# Shaping a minibinder around a Kazal-like loop

A phenylalanine sits between a glutamine and a cysteine in a loop of our target, a Kazal-like domain-containing protein from Roseibacillus sp. Its large aromatic ring makes a useful landmark as we change a 78-residue minibinder and ask what each mutant does. All structures and binding outcomes here come from computer prediction, not from measurement.

The target sequence, which may be one domain of the protein: MAAAAGVNILQQGKCLLEGECNTNADCDAADYCFSEDGCNRQGVCQPRPQFCTREFRPVCGCDGRTYSNACAAARAGVNVASEGECPLVRGP

The starting binder: NNKKKEEKLLPNGYPGPTEEEMEEMARIILEAKSVLISIDKKGEVKVFVRDKKGKTTLMMMTALDAIRLIKVIIRMLQ

Backbone model:
Amino acid sequence: MAAAAGVNILQQGKCLLEGECNTNADCDAADYCFSEDGCNRQGVCQPRPQFCTREFRPVCGCDGRTYSNACAAARAGVNVASEGECPLVRGP
Amino acid sequence: NNKKKEEKLLPNGYPGPTEEEMEEMARIILEAKSVLISIDKKGEVKVFVRDKKGKTTLMMMTALDAIRLIKVIIRMLQ
């Protein structure tokens, strides 16, 4: 039935192997859906880090925000889109 | 900027956890039910610690910090 609706159901459902996720909502509140291969990909529930290096090595999160390092993004439950600060949109 | 809710030091070149943080991490690991260490190709180390209550925590650090942590753990085991 709903399977005929295709991709939306698979992306929103909980028809995943154990530990796998499509979004943070598929994980416990202390975890997030980690994917090392970029944004909007199937991932694995991973705990948010409790201990981070405080090294300044900025990354661009999948939410479009710049984080001070990959661990800071992970604490926010956000995967890394690219290394370095997020690209700026040219002004008017 | 570096106001409240700051869980990091200022961008002053802080290279890793403090001595006190290292000892706390070592205690957590030594009291753990199990520990899994994952190292990626970029040299970032993830330490997954499952405590006796079944809760899993994550520590993320550089390889150099991981070496420091291992030395602290070994010392505490002796």

Every change is made in the binder. Each mutant is built from, and compared with, the best design so far, which we call the reference. The first reference is the starting binder, for which no reliable bound arrangement is predicted.

## Binder loops and outlying positions

What happens with P17I+T18S+T62L+M76R, three changes in loops and one in the second helix? The mutant is predicted to bind better. The binder now has a defined place, with I17 against target C52 and T53, and L62 against target T53 and E55. S18 and R76 make no lasting contact. The two new hydrophobic side chains plausibly help by covering the target loop, although no single change can take the credit. This mutant becomes the reference.

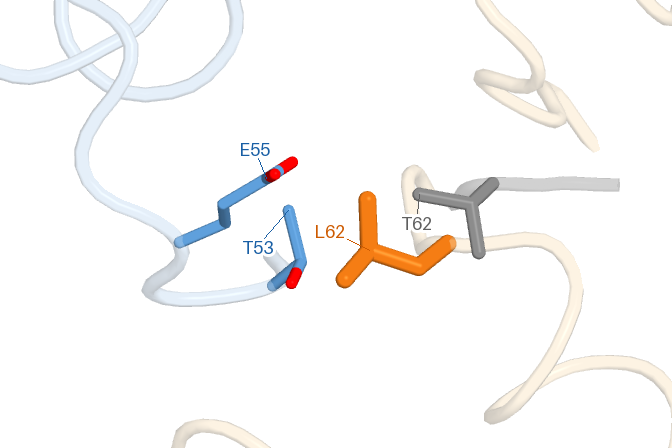
T62L beside target T53 and E55, with the old side chain in gray, the new one in orange and target residues in blue. These views use one predicted model apiece and draw its polar contacts as dashes; a bond that most other predictions lack is treated as absent in the text.

Does L36K+S38K, placing two lysines in the first strand, make a difference? It scores about level with the reference, which stays. Neither position holds on to the target before or after, so the added charges probably have little to act on. Elsewhere, binder F48 gains contact with target P47, while binder L62 leaves target T53.

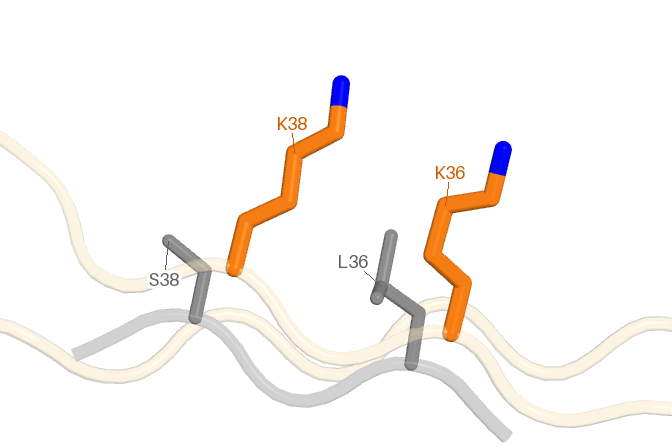
L36K and S38K, with no target residue near enough to draw.

How about K8V+A63P, in an early loop and the second helix? Predicted binding is essentially unchanged, and the changes are not kept. Again, both positions lack steady contacts with either side chain. Binder T57 picks up a hydrogen bond to target Q50, and binder E21 loses touch with target F51, with no net benefit.

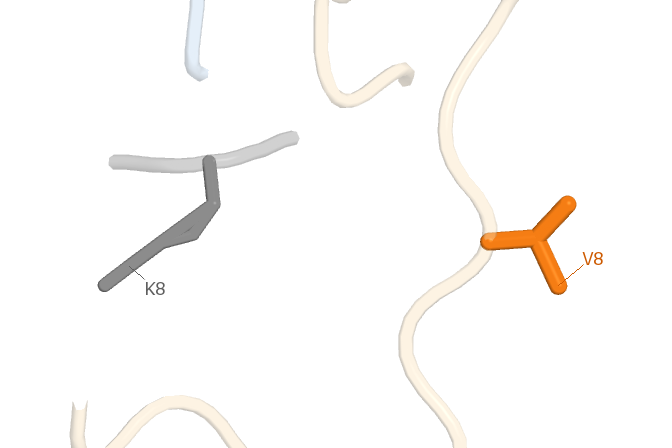
K8V in the overlaid designs, with no target residue within drawing range.

## The third strand and its neighbours

What follows from E21D+T56N+L58Y+M61A, in the first helix and third strand? This mutant is a poorer predicted binder and cannot be placed reliably. In the reference, binder E21 lies against target F51, binder T56 meets target P47, and binder M61 grazes target T53. Binder L58 nestles among target Q46, P47 and P49 while its backbone hydrogen-bonds to that of target Q50. Tyrosine may be too bulky for that spot, but any of the four changes could contribute.

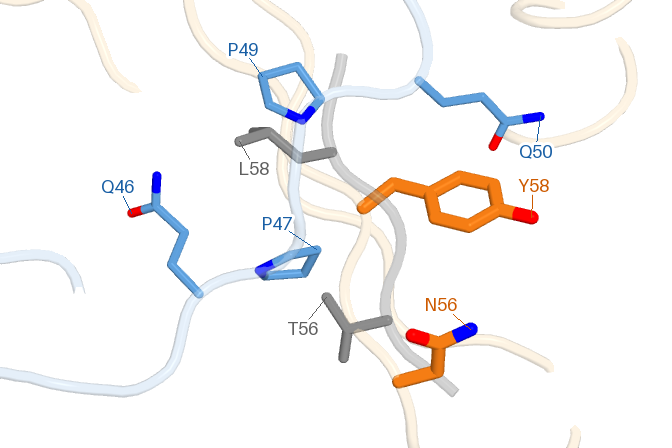
L58Y and T56N in the overlaid designs, near target Q46, P47, P49 and Q50.

Where does K46N+L62K lead, changing the second strand and the loop after the third? It scores below the reference. Binder K46 only brushed target F34 and Q46, whereas binder L62 rested on target T53 and E55. A lysine near a glutamate might look attractive, yet no convincing complex forms. One reading is that leucine's compact, nonpolar surface is worth more here than a possible charge pair, though K46N may share the blame.

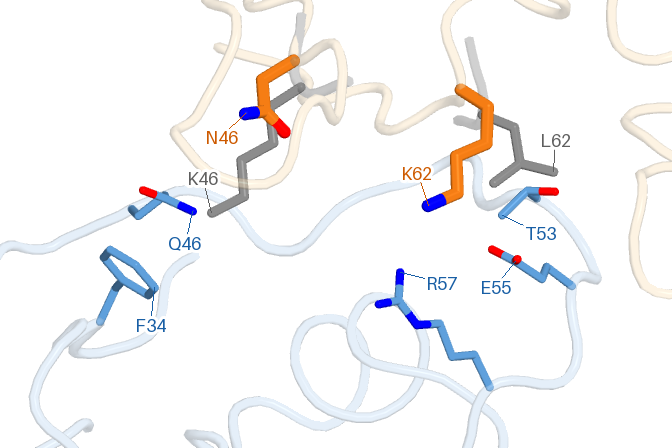
L62K and K46N, with target F34, Q46, T53, E55 and R57.

What about I17P+E24R+M25A+L62F, across two loops and the first helix? Binding is predicted to be worse, with no dependable placement. Restoring proline removes the isoleucine that covered target C52 and T53. Binder E24 and M25 both bordered target F51, and alanine offers that ring much less surface than methionine. Phenylalanine keeps position 62 hydrophobic but alters its shape. With four contacting residues replaced, the cause cannot be narrowed down.

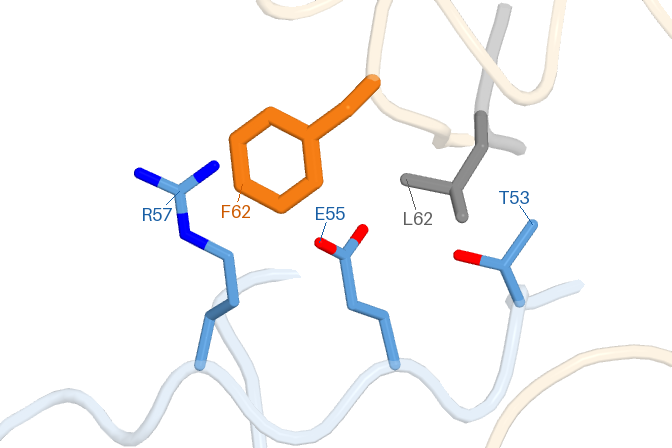
L62F next to target T53, E55 and R57.

How does F48Q+M60R fare, with one change each in the second and third strands? It scores far below the reference, and its position on the target becomes uncertain. Binder F48 leaned on target Q46. Binder M60 reached target P49 and C71, while its backbone hydrogen-bonded to the backbones of target F51 and T53. Both changes replace nonpolar side chains with polar ones, and burying arginine's charge against a proline and a cysteine is likely to be costly.

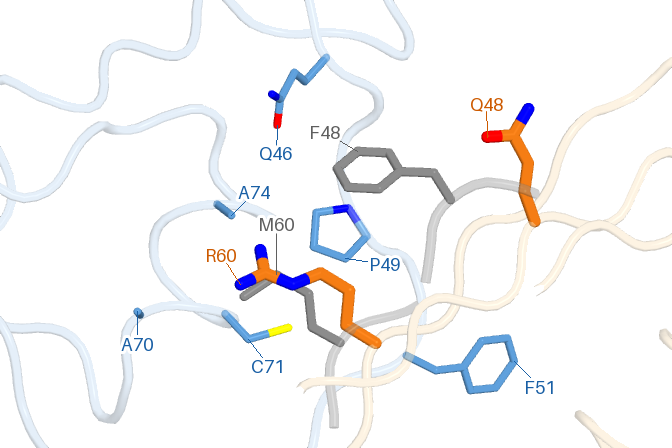
M60R and F48Q amid target Q46, P49, F51 and C71.

And L58Y+M59I, at adjacent positions in the third strand? The mutant is predicted to bind much worse, with no well-defined complex. Binder L58 fitted against target Q46, P47 and P49, and binder M59 against target F51. Both replacements are largely hydrophobic, so shape is the likelier problem: tyrosine is bigger than leucine, and isoleucine branches near the backbone where methionine is slim and flexible. L58Y has appeared in another losing mutant, though never alone.

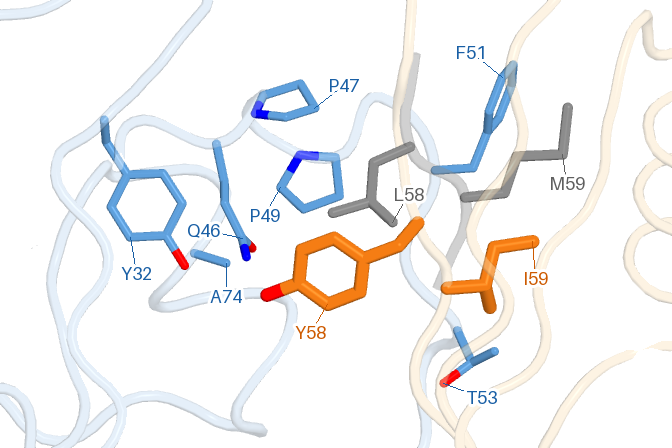
L58Y and M59I near target Q46, P47, P49 and F51.

What comes of P15S+T56D+M60Y+L62Q, in the third strand and two loops? It is a poorer predicted binder that finds no settled position. Binder P15 had lain against target R54 and E55, and binder T56 against target P47. Tyrosine may crowd the space that binder M60 filled beside target P49 and C71, while glutamine makes the contact with target T53 and E55 more polar. These explanations cannot be separated.

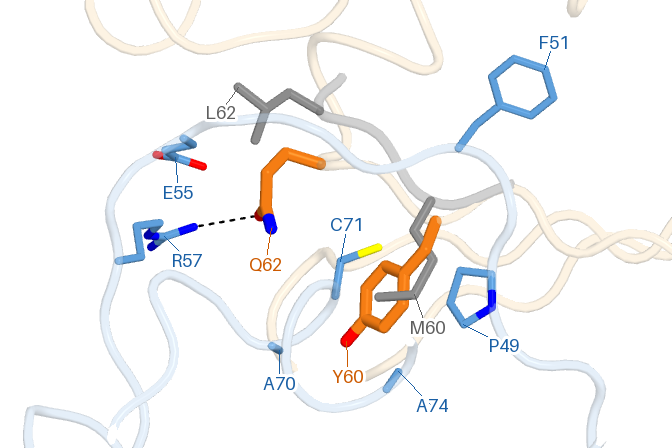
M60Y and L62Q, with target P49, F51, E55 and C71.

What is the effect of P15T+E21M+E44K+L58A, spread over a loop, a helix and two strands? The result scores well below the reference, by a large margin, and cannot be docked with confidence. Binder E44 only skimmed target R57 and A70, but binder P15 met target R54 and E55, and binder E21 met target F51. Alanine is too short to fill leucine's place among target Q46, P47 and P49. Together with the tyrosine mutants, this suggests that position 58 needs a medium-sized side chain.

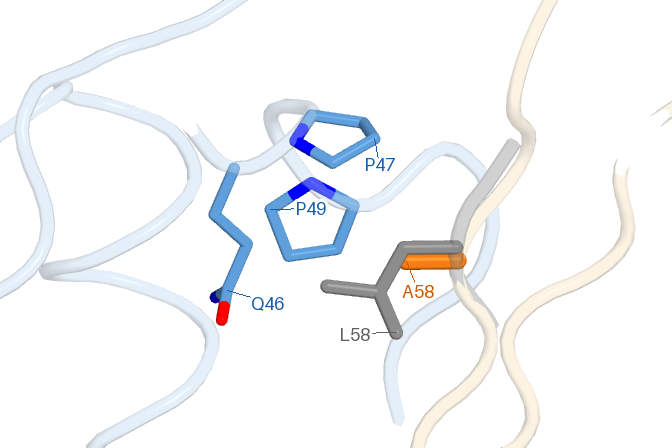
L58A in the overlaid designs, facing target Q46, P47 and P49.

How does the binder respond to E7Y+M60V, in the early loop and third strand? It is predicted to bind about as well as the reference, which remains in place. Binder V60 preserves methionine's contacts with target P49 and C71 and the backbone bonds to target F51 and T53. Binder Y7 lies against target R54, which glutamate only grazed. Meanwhile, binder F48 and L58 lose target Q46, and binder L62 loses target T53. Position 60 appears to accept a smaller nonpolar residue, unlike the large arginine and tyrosine seen in poorer mutants.

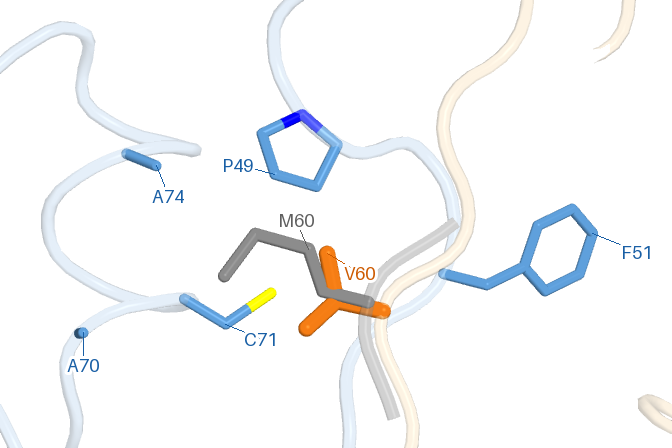
M60V among target P49, F51, A70, C71 and A74.

## The early loop and the helices

What does Y14T+L36K+E44I+I74K do, changing the early loop, two strands and the second helix? This mutant is a far better predicted binder. Binder T14 settles against target E55, where tyrosine had no steady partner. Position 44 trades a faint contact with target R57 and A70 for an equally faint one with target E55. Binder K36 and K74 make no stable contact, and binder L62 loses target T53.

The smaller threonine may let the loop approach more closely, but these modest shifts do not fully explain so large a gain. L36K was also part of an earlier neutral pair, which makes it a less likely cause. All four changes pass into the new reference.

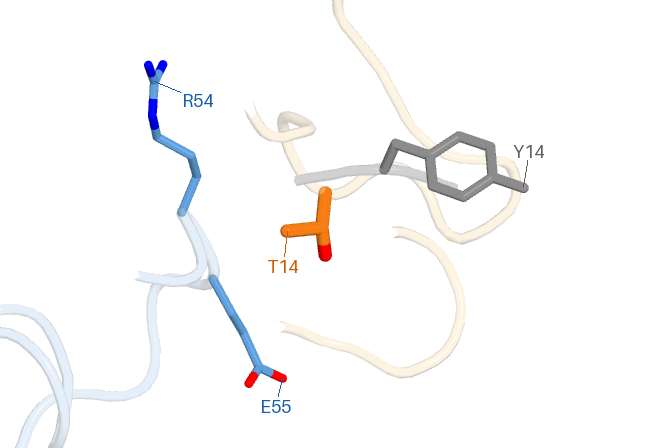
Y14T in the overlaid designs, beside target R54 and E55.

What should we expect from P15Y+G16A+I17Y+R76M, three consecutive loop changes and one in the second helix? It scores far below the reference. Binder Y17 adds target F51 to isoleucine's contacts with target C52 and T53, and hydrogen-bonds to the backbone of all three. Binder A16 forms a backbone hydrogen bond with target R54, which glycine only brushed. Position 15 still grazes that arginine, and position 76 still has no steady partner. Binder E21 does lose target F51, but the contacts largely fail to explain the drop. Replacing a proline and a glycine may strain the loop despite its new bonds.

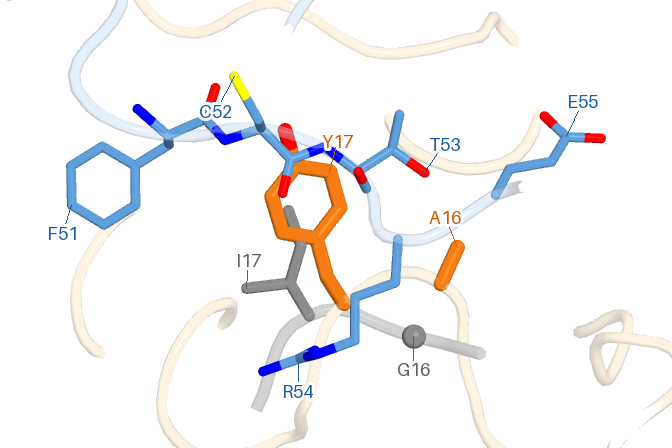
I17Y and G16A along target F51, C52, T53, R54 and E55.

How does E21I+I28M+T56Q+L58E turn out, with two changes in the first helix and two in the third strand? Predicted binding is much worse, and no reliable arrangement emerges. In the reference, binder E21 and I28 both flank target F51, and E21 also forms a salt bridge with target R54, which isoleucine cannot do. Binder T56 touched target P47. Glutamate at 58 brings a charge to leucine's place by target P47 and P49, probably a poor match for their nonpolar rings.

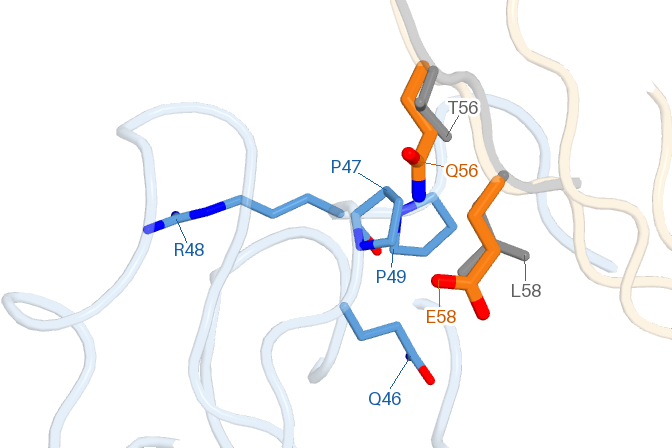
L58E and T56Q in the overlaid designs, near target Q46, P47, R48 and P49.

## Around the second and third strands

What about P15E+K46M+F48N+K55I, in the early loop and these two strands? The mutant is a much poorer predicted binder, with no trustworthy placement. Binder K55 had no regular contact, binder P15 lightly touched target R54, and binder K46 skimmed target F34 and Q46. Binder F48 had the firmest contact, covering target Q46 and P47. Losing its ring is a plausible cause, consistent with the F48Q mutant, though proline's removal may matter too.

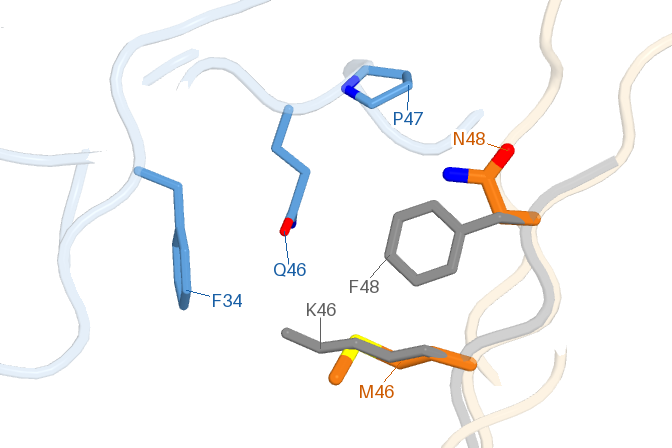
F48N and K46M beside target F34, Q46 and P47.

What happens with K42A+T56K, removing a lysine from a loop and adding one to the third strand? It scores above the reference, and both changes are kept. Alanine at 42 gives up lysine's contact and salt bridge with target E83. Binder K56 retains threonine's contact with target P47 and adds a salt bridge to target D31. Lysine seems well suited here, since its hydrocarbon stem can lie along the proline while its charged tip reaches the aspartate. Asparagine, aspartate and glutamine, each tried at 56 in poorer mutants, lack that positive tip. Still, K42A may contribute to the gain.

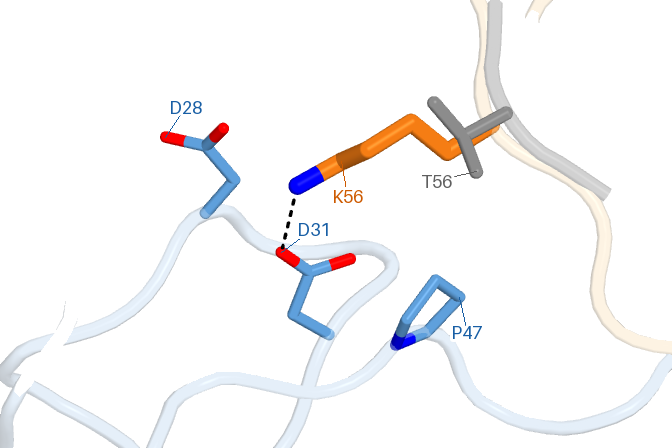
T56K with target D28, D31 and P47.

## The interface as a whole

The best design carries Y14T+P17I+T18S+L36K+K42A+E44I+T56K+T62L+I74K+M76R. It is predicted to bind far better than the starting binder, with a confidently modelled interface.

Its sequence: NNKKKEEKLLPNGTPGISEEEMEEMARIILEAKSVKISIDKAGIVKVFVRDKKGKKTLMMMLALDAIRLIKVIKRRLQ

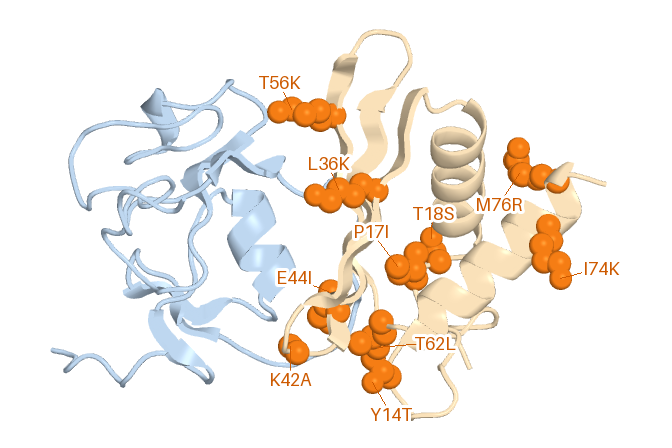
The final complex, with the target in pale blue, the binder in pale orange and side chains that differ from the start as orange spheres.

What, then, does this target want? The predictions favor a binder strand running along the target loop, with backbone hydrogen bonds from binder 58 to target Q50 and from binder 60 to target F51 and T53. They favor leucine at 58 against target P47 and P49, and methionine or valine at 60 against target P49 and C71. The landmark ring, target F51, is enclosed by binder E21, E24, M25, I28, T57 and M59, with T57 also hydrogen-bonding to target Q50.

Around this core, the favored binder has an aromatic F48 over target Q46 and P47, a hydrophobic I17 on target C52 and T53, and T14 and L62 against target E55. Its P15 and G16 are retained near target R54. Complementary charges sit at the edges, where binder K56 pairs with target D31, and binder E7 and E21 with target R54.

Because the changes came in groups, the cautions are inferences. The predictions argue against charged or bulky aromatic residues at 58 and 60, alanine at 58, polar replacements at 48, and lysine, glutamine or phenylalanine at 62. They also discourage rebuilding the loop at 15 to 17 simply to gain hydrogen bonds, since more contacts need not make a better predicted binder.